# Shaping a nanobody against a tetratricopeptide repeat protein

The target is a tetratricopeptide repeat-containing protein from Thiohalomonas denitrificans. Its site is a helical surface where charged side chains lie among nonpolar ones.

Target sequence: MIKPVRRAVFFGLILASLVSGCAMQPPTPATTPQNPAVAELLAAASAETSAGRFPQAIAVLERALRIEPRNPLLWQELARVYLQRGDYRQAEQMAARSNSWVGSNRSLLAENWRIIGAAREQRGDPTGARAAFERAAQLEHL

Starting nanobody: QVQLQESGGGLVQPGGSLRLSCAASGTITRLGSMGWYRQAPGKERELVASIYGDGSTSYAESVEGRFTISRDNVKNTLYLQMNSLKPEDTAMYYCRDFVGLSWGQGTQVTVSS

In silico complex, binder last:
Amino acid sequence: MIKPVRRAVFFGLILASLVSGCAMQPPTPATTPQNPAVAELLAAASAETSAGRFPQAIAVLERALRIEPRNPLLWQELARVYLQRGDYRQAEQMAARSNSWVGSNRSLLAENWRIIGAAREQRGDPTGARAAFERAAQLEHL
Amino acid sequence: QVQLQESGGGLVQPGGSLRLSCAASGTITRLGSMGWYRQAPGKERELVASIYGDGSTSYAESVEGRFTISRDNVKNTLYLQMNSLKPEDTAMYYCRDFVGLSWGQGTQVTVSS
Repeated sequence: MIKPVRRAVFFGLILASLVSGCAMQPPTPATTPQNPAVAELLAAASAETSAGRFPQAIAVLERALRIEPRNPLLWQELARVYLQRGDYRQAEQMAARSNSWVGSNRSLLAENWRIIGAAREQRGDPTGARAAFERAAQLEHL
Repeated sequence: QVQLQESGGGLVQPGGSLRLSCAASGTITRLGSMGWYRQAPGKERELVASIYGDGSTSYAESVEGRFTISRDNVKNTLYLQMNSLKPEDTAMYYCRDFVGLSWGQGTQVTVSS
């Protein structure tokens, strides 16, 4: 059995590789929003999340979702905001919504399962957390 | 605001050992699930070891039996004990907090004669 190769490295490198250059971008929607305005809103939401301004991050992401409601990156970032704010059930819901739009992008799926695992862990569900983390690891060839 | 700082990398001969540390600082209420990643030149960053909130661990096949991940919740520090090092273990090593989504800056490990 071939261990799944974790595509999150490509995902992370794509964020950094706008500066450094990634050898190959996946062709799926996970690497680039189709609308430049959505790309700017996603970047702004990430900045608000990093600053701990969660209501502002959510508002920005909701604006972006009105433009691209099927963009899995937006749902994933929203899941991250809820996770950091401690809204673990919402984080899980948003990561699941992201999964419904991801298609076959293994790196995005793995990150969503990692968010779900983290949320379950913080809610005191260690069995469910372990199952989610194992799914992420399988997608990343662990 | 959790900050992660890796240390313990360096140059080591094949067969040698290193212990990497990842010190967490800032406002910490509880360490959650964490992992060590590595990125060799020209390769994708890969997850090599995870430790979960229940204390269980998982390892990439390429390091299983040679690497041991552990966590000290008193010191808020994640460790990676790396034994029987091979040239293919040469990479920048990063720690990651899966709950807070933080990364460290990385520490270089070079395995060379």

Residues are numbered sequentially along each chain, without an antibody scheme. Every structure and every effect on binding here comes from computation rather than experiment.

The nanobody starts with all three binding loops engaged: Ser33 in CDR1 meets target Glu121, CDR2 surrounds target Arg130, and CDR3 reaches target Arg114 and Phe133. Each mutant is built from, and compared with, the best design so far, called the reference.

## 1. Positions 30 and 53

Good or bad for binding: arginine 30 to glutamate in CDR1, with glycine 53 to lysine in CDR2?

Prediction: Neither, so the reference stays. Binder Arg30 only grazes target Gln122, and Glu30 finds no steady partner. Lys53 keeps glycine's backbone hydrogen bond to target Glu121 and adds packing there, while framework Leu47 loses target Leu142.

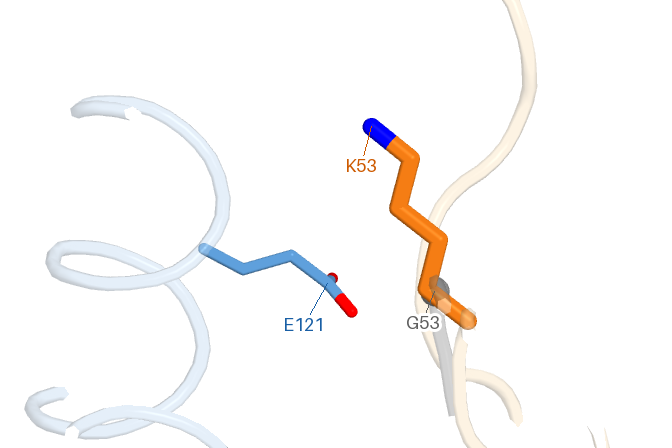
Glycine 53 to lysine beside target Glu121, with the old residue gray, the new orange and the target blue. Only one of the repeated predictions is pictured each time, with dashes for its possible hydrogen bonds; the text goes by what most predictions agree on, which may be fewer bonds.

## 2. Positions 53 and 101

Are glycine 53 to glutamate and, in CDR3, leucine 101 to aspartate likely to make the binder stickier?

Prediction: No, likely less sticky. The nanobody docks differently: position 53 trades target Glu121 for Gln93, and position 101 trades target Arg80 for Trp113 and a salt bridge with Arg135. New contacts need not repay the loss of a pose.

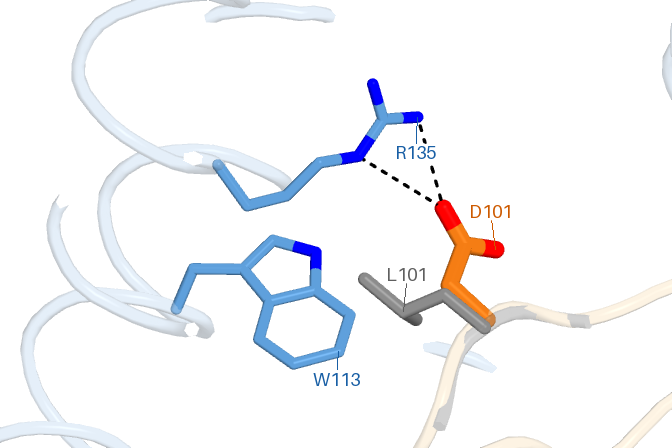
Leucine 101 to aspartate near target Trp113 and Arg135, with the old binder overlaid on the new pose.

## 3. Positions 30 and 52

Which binds more strongly, the reference or a mutant with arginine 30 to leucine and tyrosine 52 to arginine?

Prediction: The reference, by far. In CDR2, Tyr52 rests against target Arg130 and Phe133, whereas the mutant cannot be placed reliably. Replacing that ring with a positive charge beside an arginine may be responsible, though neither change is tested alone.

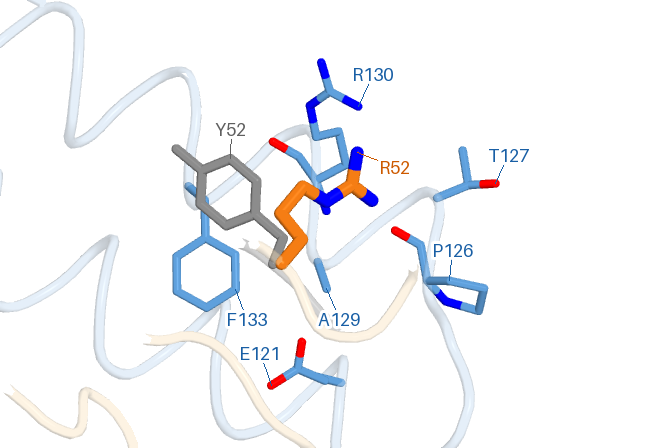
Tyrosine 52 to arginine, overlaid on the earlier pose near target Glu121, Arg130 and Phe133.

## 4. Position 98

Does binding rise after changing phenylalanine 98 to isoleucine in CDR3?

Prediction: No, it falls. Binder Phe98 lies against target Arg114 and Phe133; with isoleucine, the docking becomes uncertain. A side chain that branches close to the backbone may fit this spot poorly.

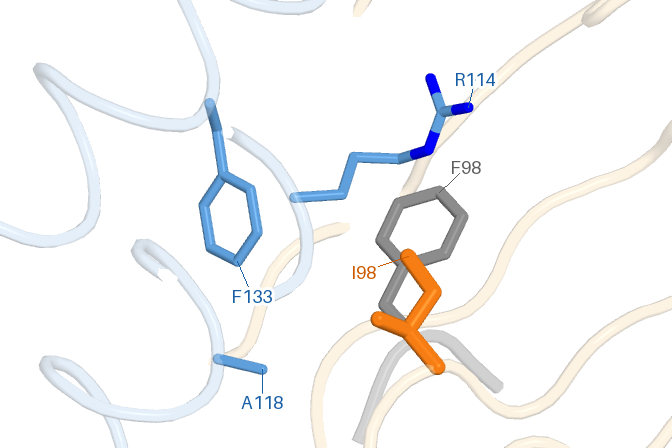
Phenylalanine 98 to isoleucine near target Arg114, Ala118 and Phe133.

## 5. Positions 52 and 54

What's the verdict on tyrosine 52 to phenylalanine with aspartate 54 to leucine, both in CDR2?

Prediction: Unfavourable, with much weaker binding. No dependable pose emerges. Leucine cannot replace binder Asp54's salt bridge to target Arg130, a plausible cause, although losing the tyrosine hydroxyl could also matter.

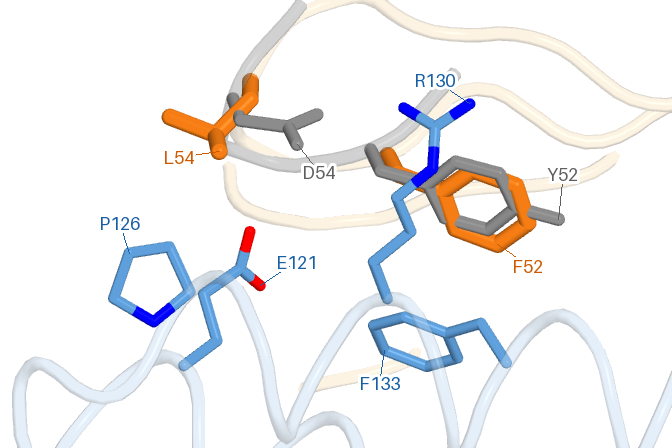
Tyrosine 52 to phenylalanine and aspartate 54 to leucine near target Pro126, Arg130 and Phe133.

## 6. Positions 33 and 50

How would binding shift with serine 33 to lysine and, in the framework, serine 50 to proline?

Prediction: It would likely weaken sharply. Binder Ser33 hydrogen-bonds to target Glu121 and touches Phe133, while binder Ser50 has no lasting contact. The mutant's placement is unresolved; lysine may crowd the interface, or proline may distort the framework strand.

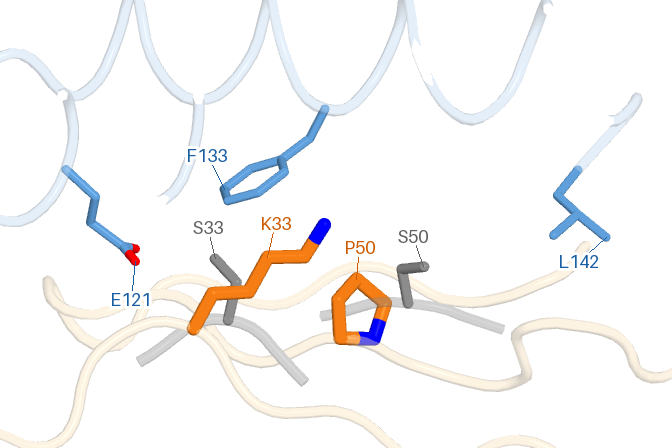
Serine 33 to lysine and serine 50 to proline, with target Glu121, Phe133 and Leu142.

## 7. Positions 52 and 56

Good or bad for binding: tyrosine 52 to tryptophan with serine 56 to phenylalanine, both in CDR2?

Prediction: Good, and this mutant becomes the reference. In a different pose, Trp52 retains target Arg130 and Phe133 and reaches Glu134. Phe56 replaces serine's hydrogen bond to target Arg130 with packing. Arginine's long side chain offers surface to lean on, but neither change can claim the gain alone.

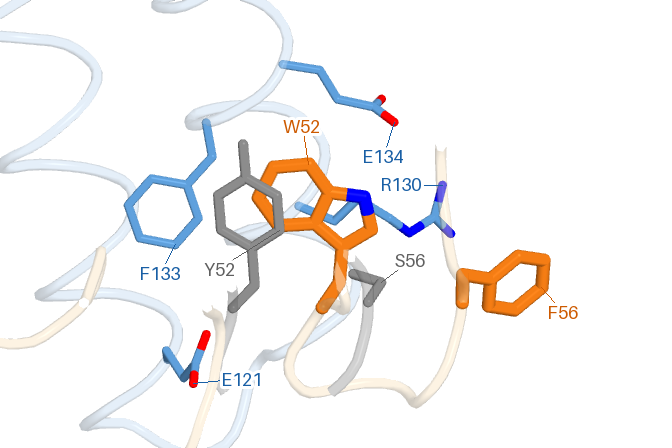
Tyrosine 52 to tryptophan and serine 56 to phenylalanine near target Arg130, Phe133 and Glu134.

## 8. Positions 98 and 101

Are phenylalanine 98 to leucine and leucine 101 to glycine likely to make the binder stickier?

Prediction: Yes, likely stickier, and both carry forward. Leu98 keeps the contact with target Phe133, and position 101 remains marginal. Binder Leu98 and Val99 gain backbone hydrogen bonds to target Arg114, and binder Arg96 gains a salt bridge with target Glu140, although Asp54 loses its packing against target Arg130. Smaller side chains may let CDR3 settle more closely.

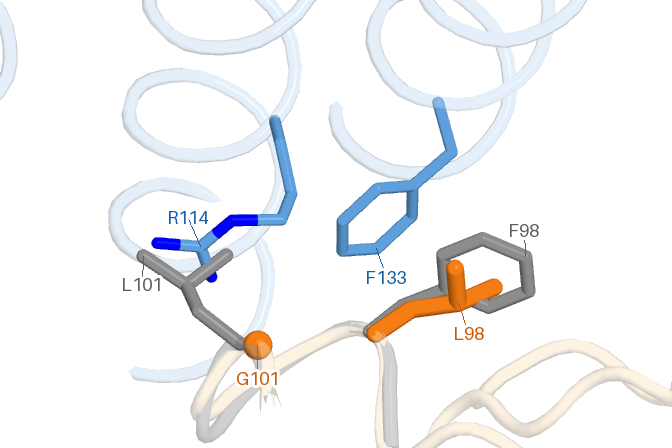
Phenylalanine 98 to leucine and leucine 101 to glycine, overlaid near target Arg114 and Phe133.

## 9. Position 52

Which binds more strongly, the reference or a mutant with tryptophan 52 to tyrosine?

Prediction: The mutant appears stronger and becomes the reference. Both rings touch target Arg130, Phe133 and Glu134, but the pose shifts and binder Asp54 again nestles against target Arg130. The smaller ring may leave its neighbour room. Even a change from a successful pair deserves a separate test.

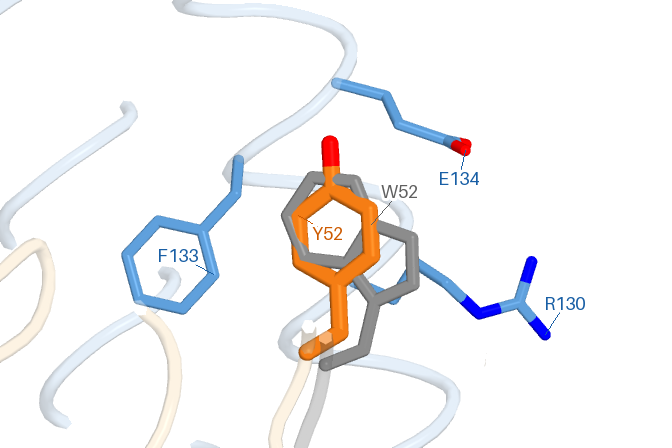
Tryptophan 52 to tyrosine near target Arg130, Phe133 and Glu134.

## 10. Position 56

Does binding rise after changing phenylalanine 56 to leucine?

Prediction: No, it stays flat, and Phe56 is kept. Either side chain leans on target Arg130, suggesting that nonpolar bulk suffices here without an aromatic ring.

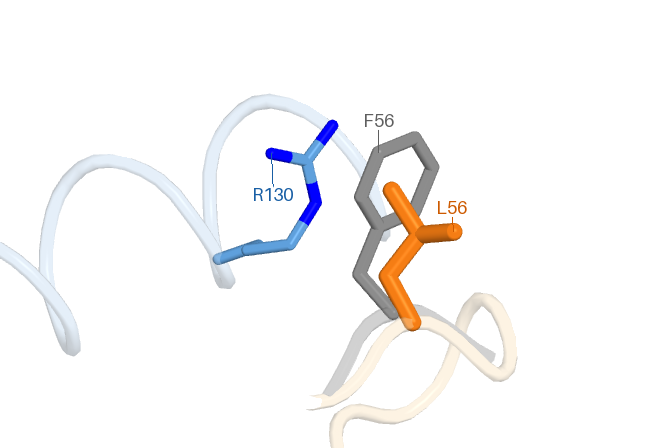
Phenylalanine 56 to leucine, overlaid beside target Arg130.

## 11. Position 33

What's the verdict on serine 33 to isoleucine?

Prediction: Unfavourable, with far weaker binding. Ile33 touches target Ala118 and Phe133 but loses both of serine's hydrogen bonds to Glu121. As the pose shifts, CDR2 also loses packing against target Pro126, Arg130 and Glu134. New contacts elsewhere apparently cannot replace this small polar anchor.

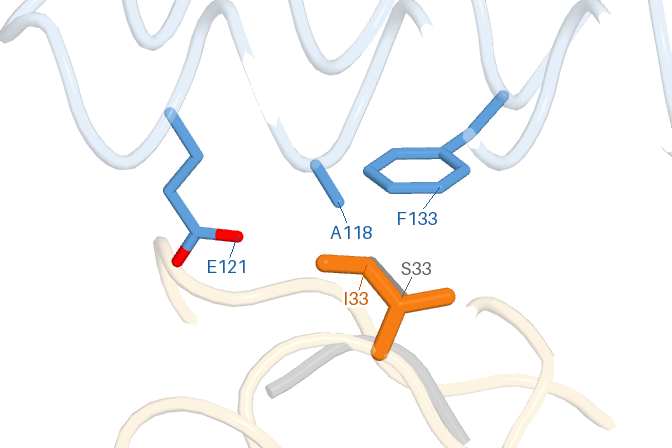
Serine 33 to isoleucine, overlaid near target Ala118, Glu121 and Phe133.

## 12. Positions 53 and 56

How would binding shift with glycine 53 to tryptophan and phenylalanine 56 to tyrosine?

Prediction: It would likely weaken. Trp53 presses against target Glu121 and Pro126, which glycine only brushes, and Tyr56 stays on target Arg130. The pose shifts, but these contacts do not explain the loss.

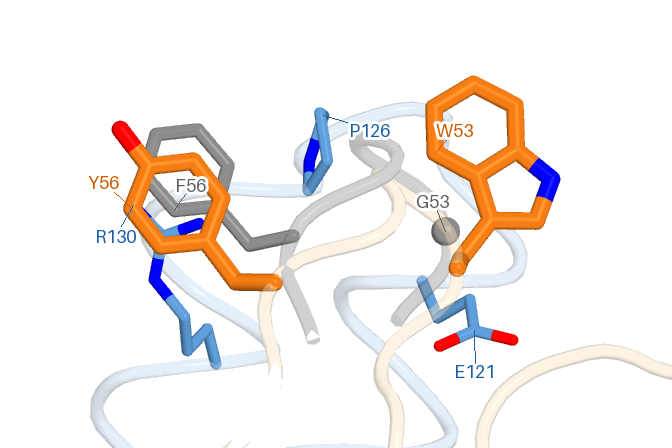
Glycine 53 to tryptophan and phenylalanine 56 to tyrosine near target Glu121, Pro126 and Arg130.

## 13. Position 98

Good or bad for binding: leucine 98 to tryptophan?

Prediction: Bad. Trp98 preserves the backbone hydrogen bond to target Arg114 and the contact with Phe133, but binder Val99 comes away from target Ala118. The larger ring may nudge the loop out of place.

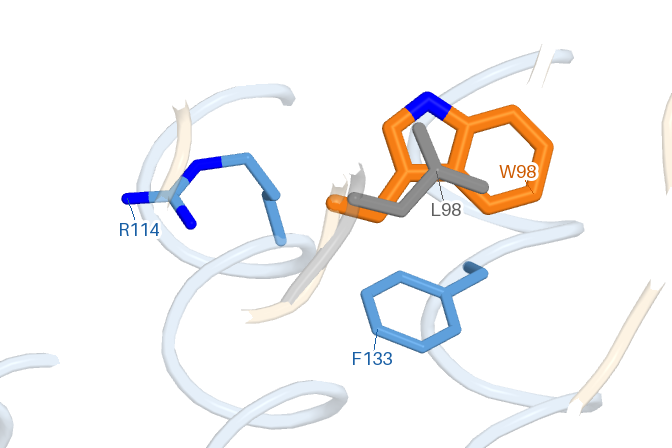
Leucine 98 to tryptophan, overlaid near target Arg114 and Phe133.

## 14. Positions 53 and 98

Are glycine 53 to serine and leucine 98 to isoleucine likely to make the binder stickier?

Prediction: No, likely far less sticky. In a different pose, Ser53 hydrogen-bonds to target Glu121. Ile98 touches target Arg114 but loses the backbone bond to it and the packing against Phe133. This echoes mutant 4 and suggests that isoleucine's shape is at least partly responsible.

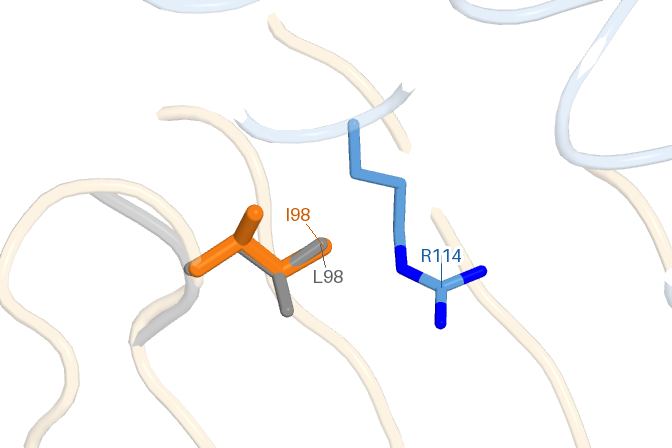
Leucine 98 to isoleucine, overlaid beside target Arg114.

## 15. Positions 53 and 56

Which binds more strongly, the reference or a mutant with glycine 53 to methionine and phenylalanine 56 to aspartate?

Prediction: The reference. Met53 adds packing against target Glu121 and Asp56 adds a salt bridge with target Arg130, but binder Asp54 loses target Pro126. A second acid at that arginine may be worth less than nonpolar bulk, though methionine could share the blame.

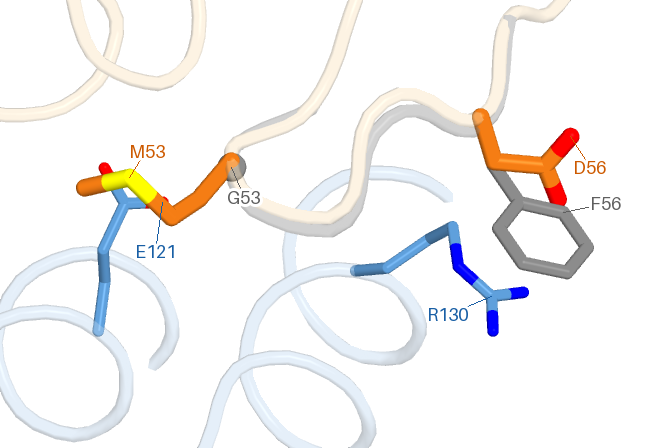
Glycine 53 to methionine and phenylalanine 56 to aspartate, overlaid near target Glu121 and Arg130.

## 16. Position 53

Does binding rise after changing glycine 53 to alanine?

Prediction: No, it stays flat, so glycine remains. Alanine turns a glancing contact with target Glu121 into packing. Its methyl group seems to fit without adding much.

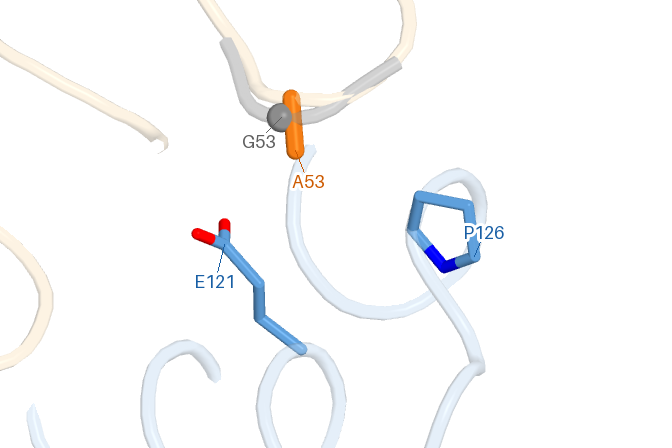
Glycine 53 to alanine near target Glu121 and Pro126.

## 17. Positions 33 and 98

What's the verdict on serine 33 to threonine with leucine 98 to histidine?

Prediction: Unfavourable, with much weaker binding. Thr33 keeps serine's contacts and His98 still touches target Phe133, but binder positions 98 and 99 lose their backbone hydrogen bonds to target Arg114. That points toward histidine without clearing threonine.

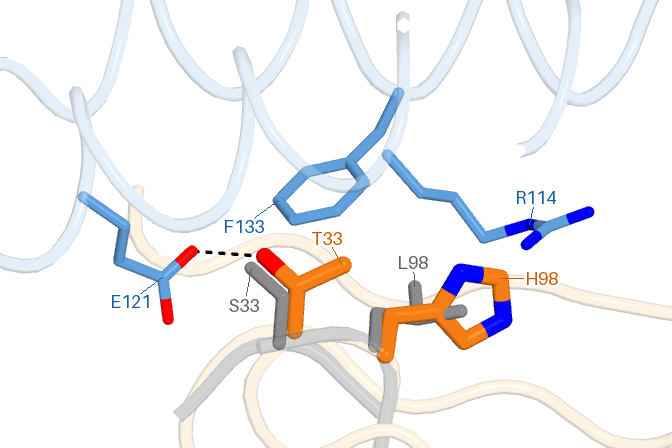
Serine 33 to threonine and leucine 98 to histidine near target Arg114, Glu121 and Phe133.

## What this target wants

The best design is mutant 9, predicted to bind far better than the start. It carries serine 56 to phenylalanine, phenylalanine 98 to leucine and leucine 101 to glycine, with Tyr52 restored.

Final nanobody: QVQLQESGGGLVQPGGSLRLSCAASGTITRLGSMGWYRQAPGKERELVASIYGDGFTSYAESVEGRFTISRDNVKNTLYLQMNSLKPEDTAMYYCRDLVGGSWGQGTQVTVSS

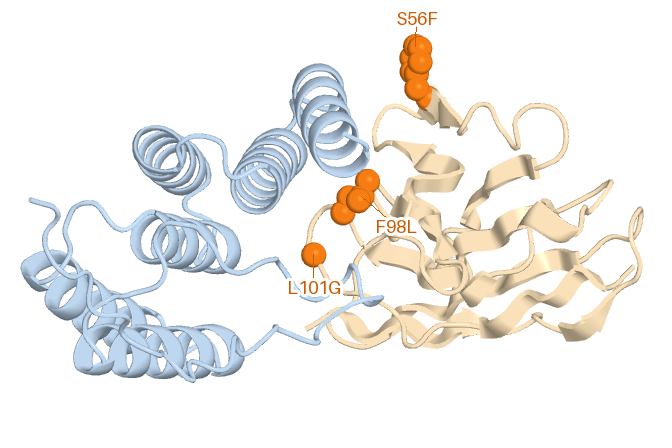
The final complex, with the target pale blue, the binder pale orange and changed side chains as orange spheres.

In CDR1, the predictions favour small, polar Ser33 bonded to target Glu121. In CDR2, they favour surrounding target Arg130 with the ring of Tyr52, the charge of Asp54 and a nonpolar phenylalanine or leucine at 56. Glycine or alanine suffices at 53.

In CDR3, they favour Leu98 against target Phe133, paired with Gly101, and the backbones of Leu98 and Val99 bonded to target Arg114. Binder Arg96 bridges to target Glu111 and Glu140, and framework Tyr37 hydrogen-bonds to the latter, though neither position is varied.

The predictions argue against isoleucine at 33, isoleucine or tryptophan at 98, and tryptophan in place of Tyr52. Less certainly, because the changes come in pairs, they discourage histidine at 98, arginine at 52 and removing Asp54's charge. Above all, they favour preserving the hydrogen bonds to target Glu121 and Arg114 over simply adding contacts.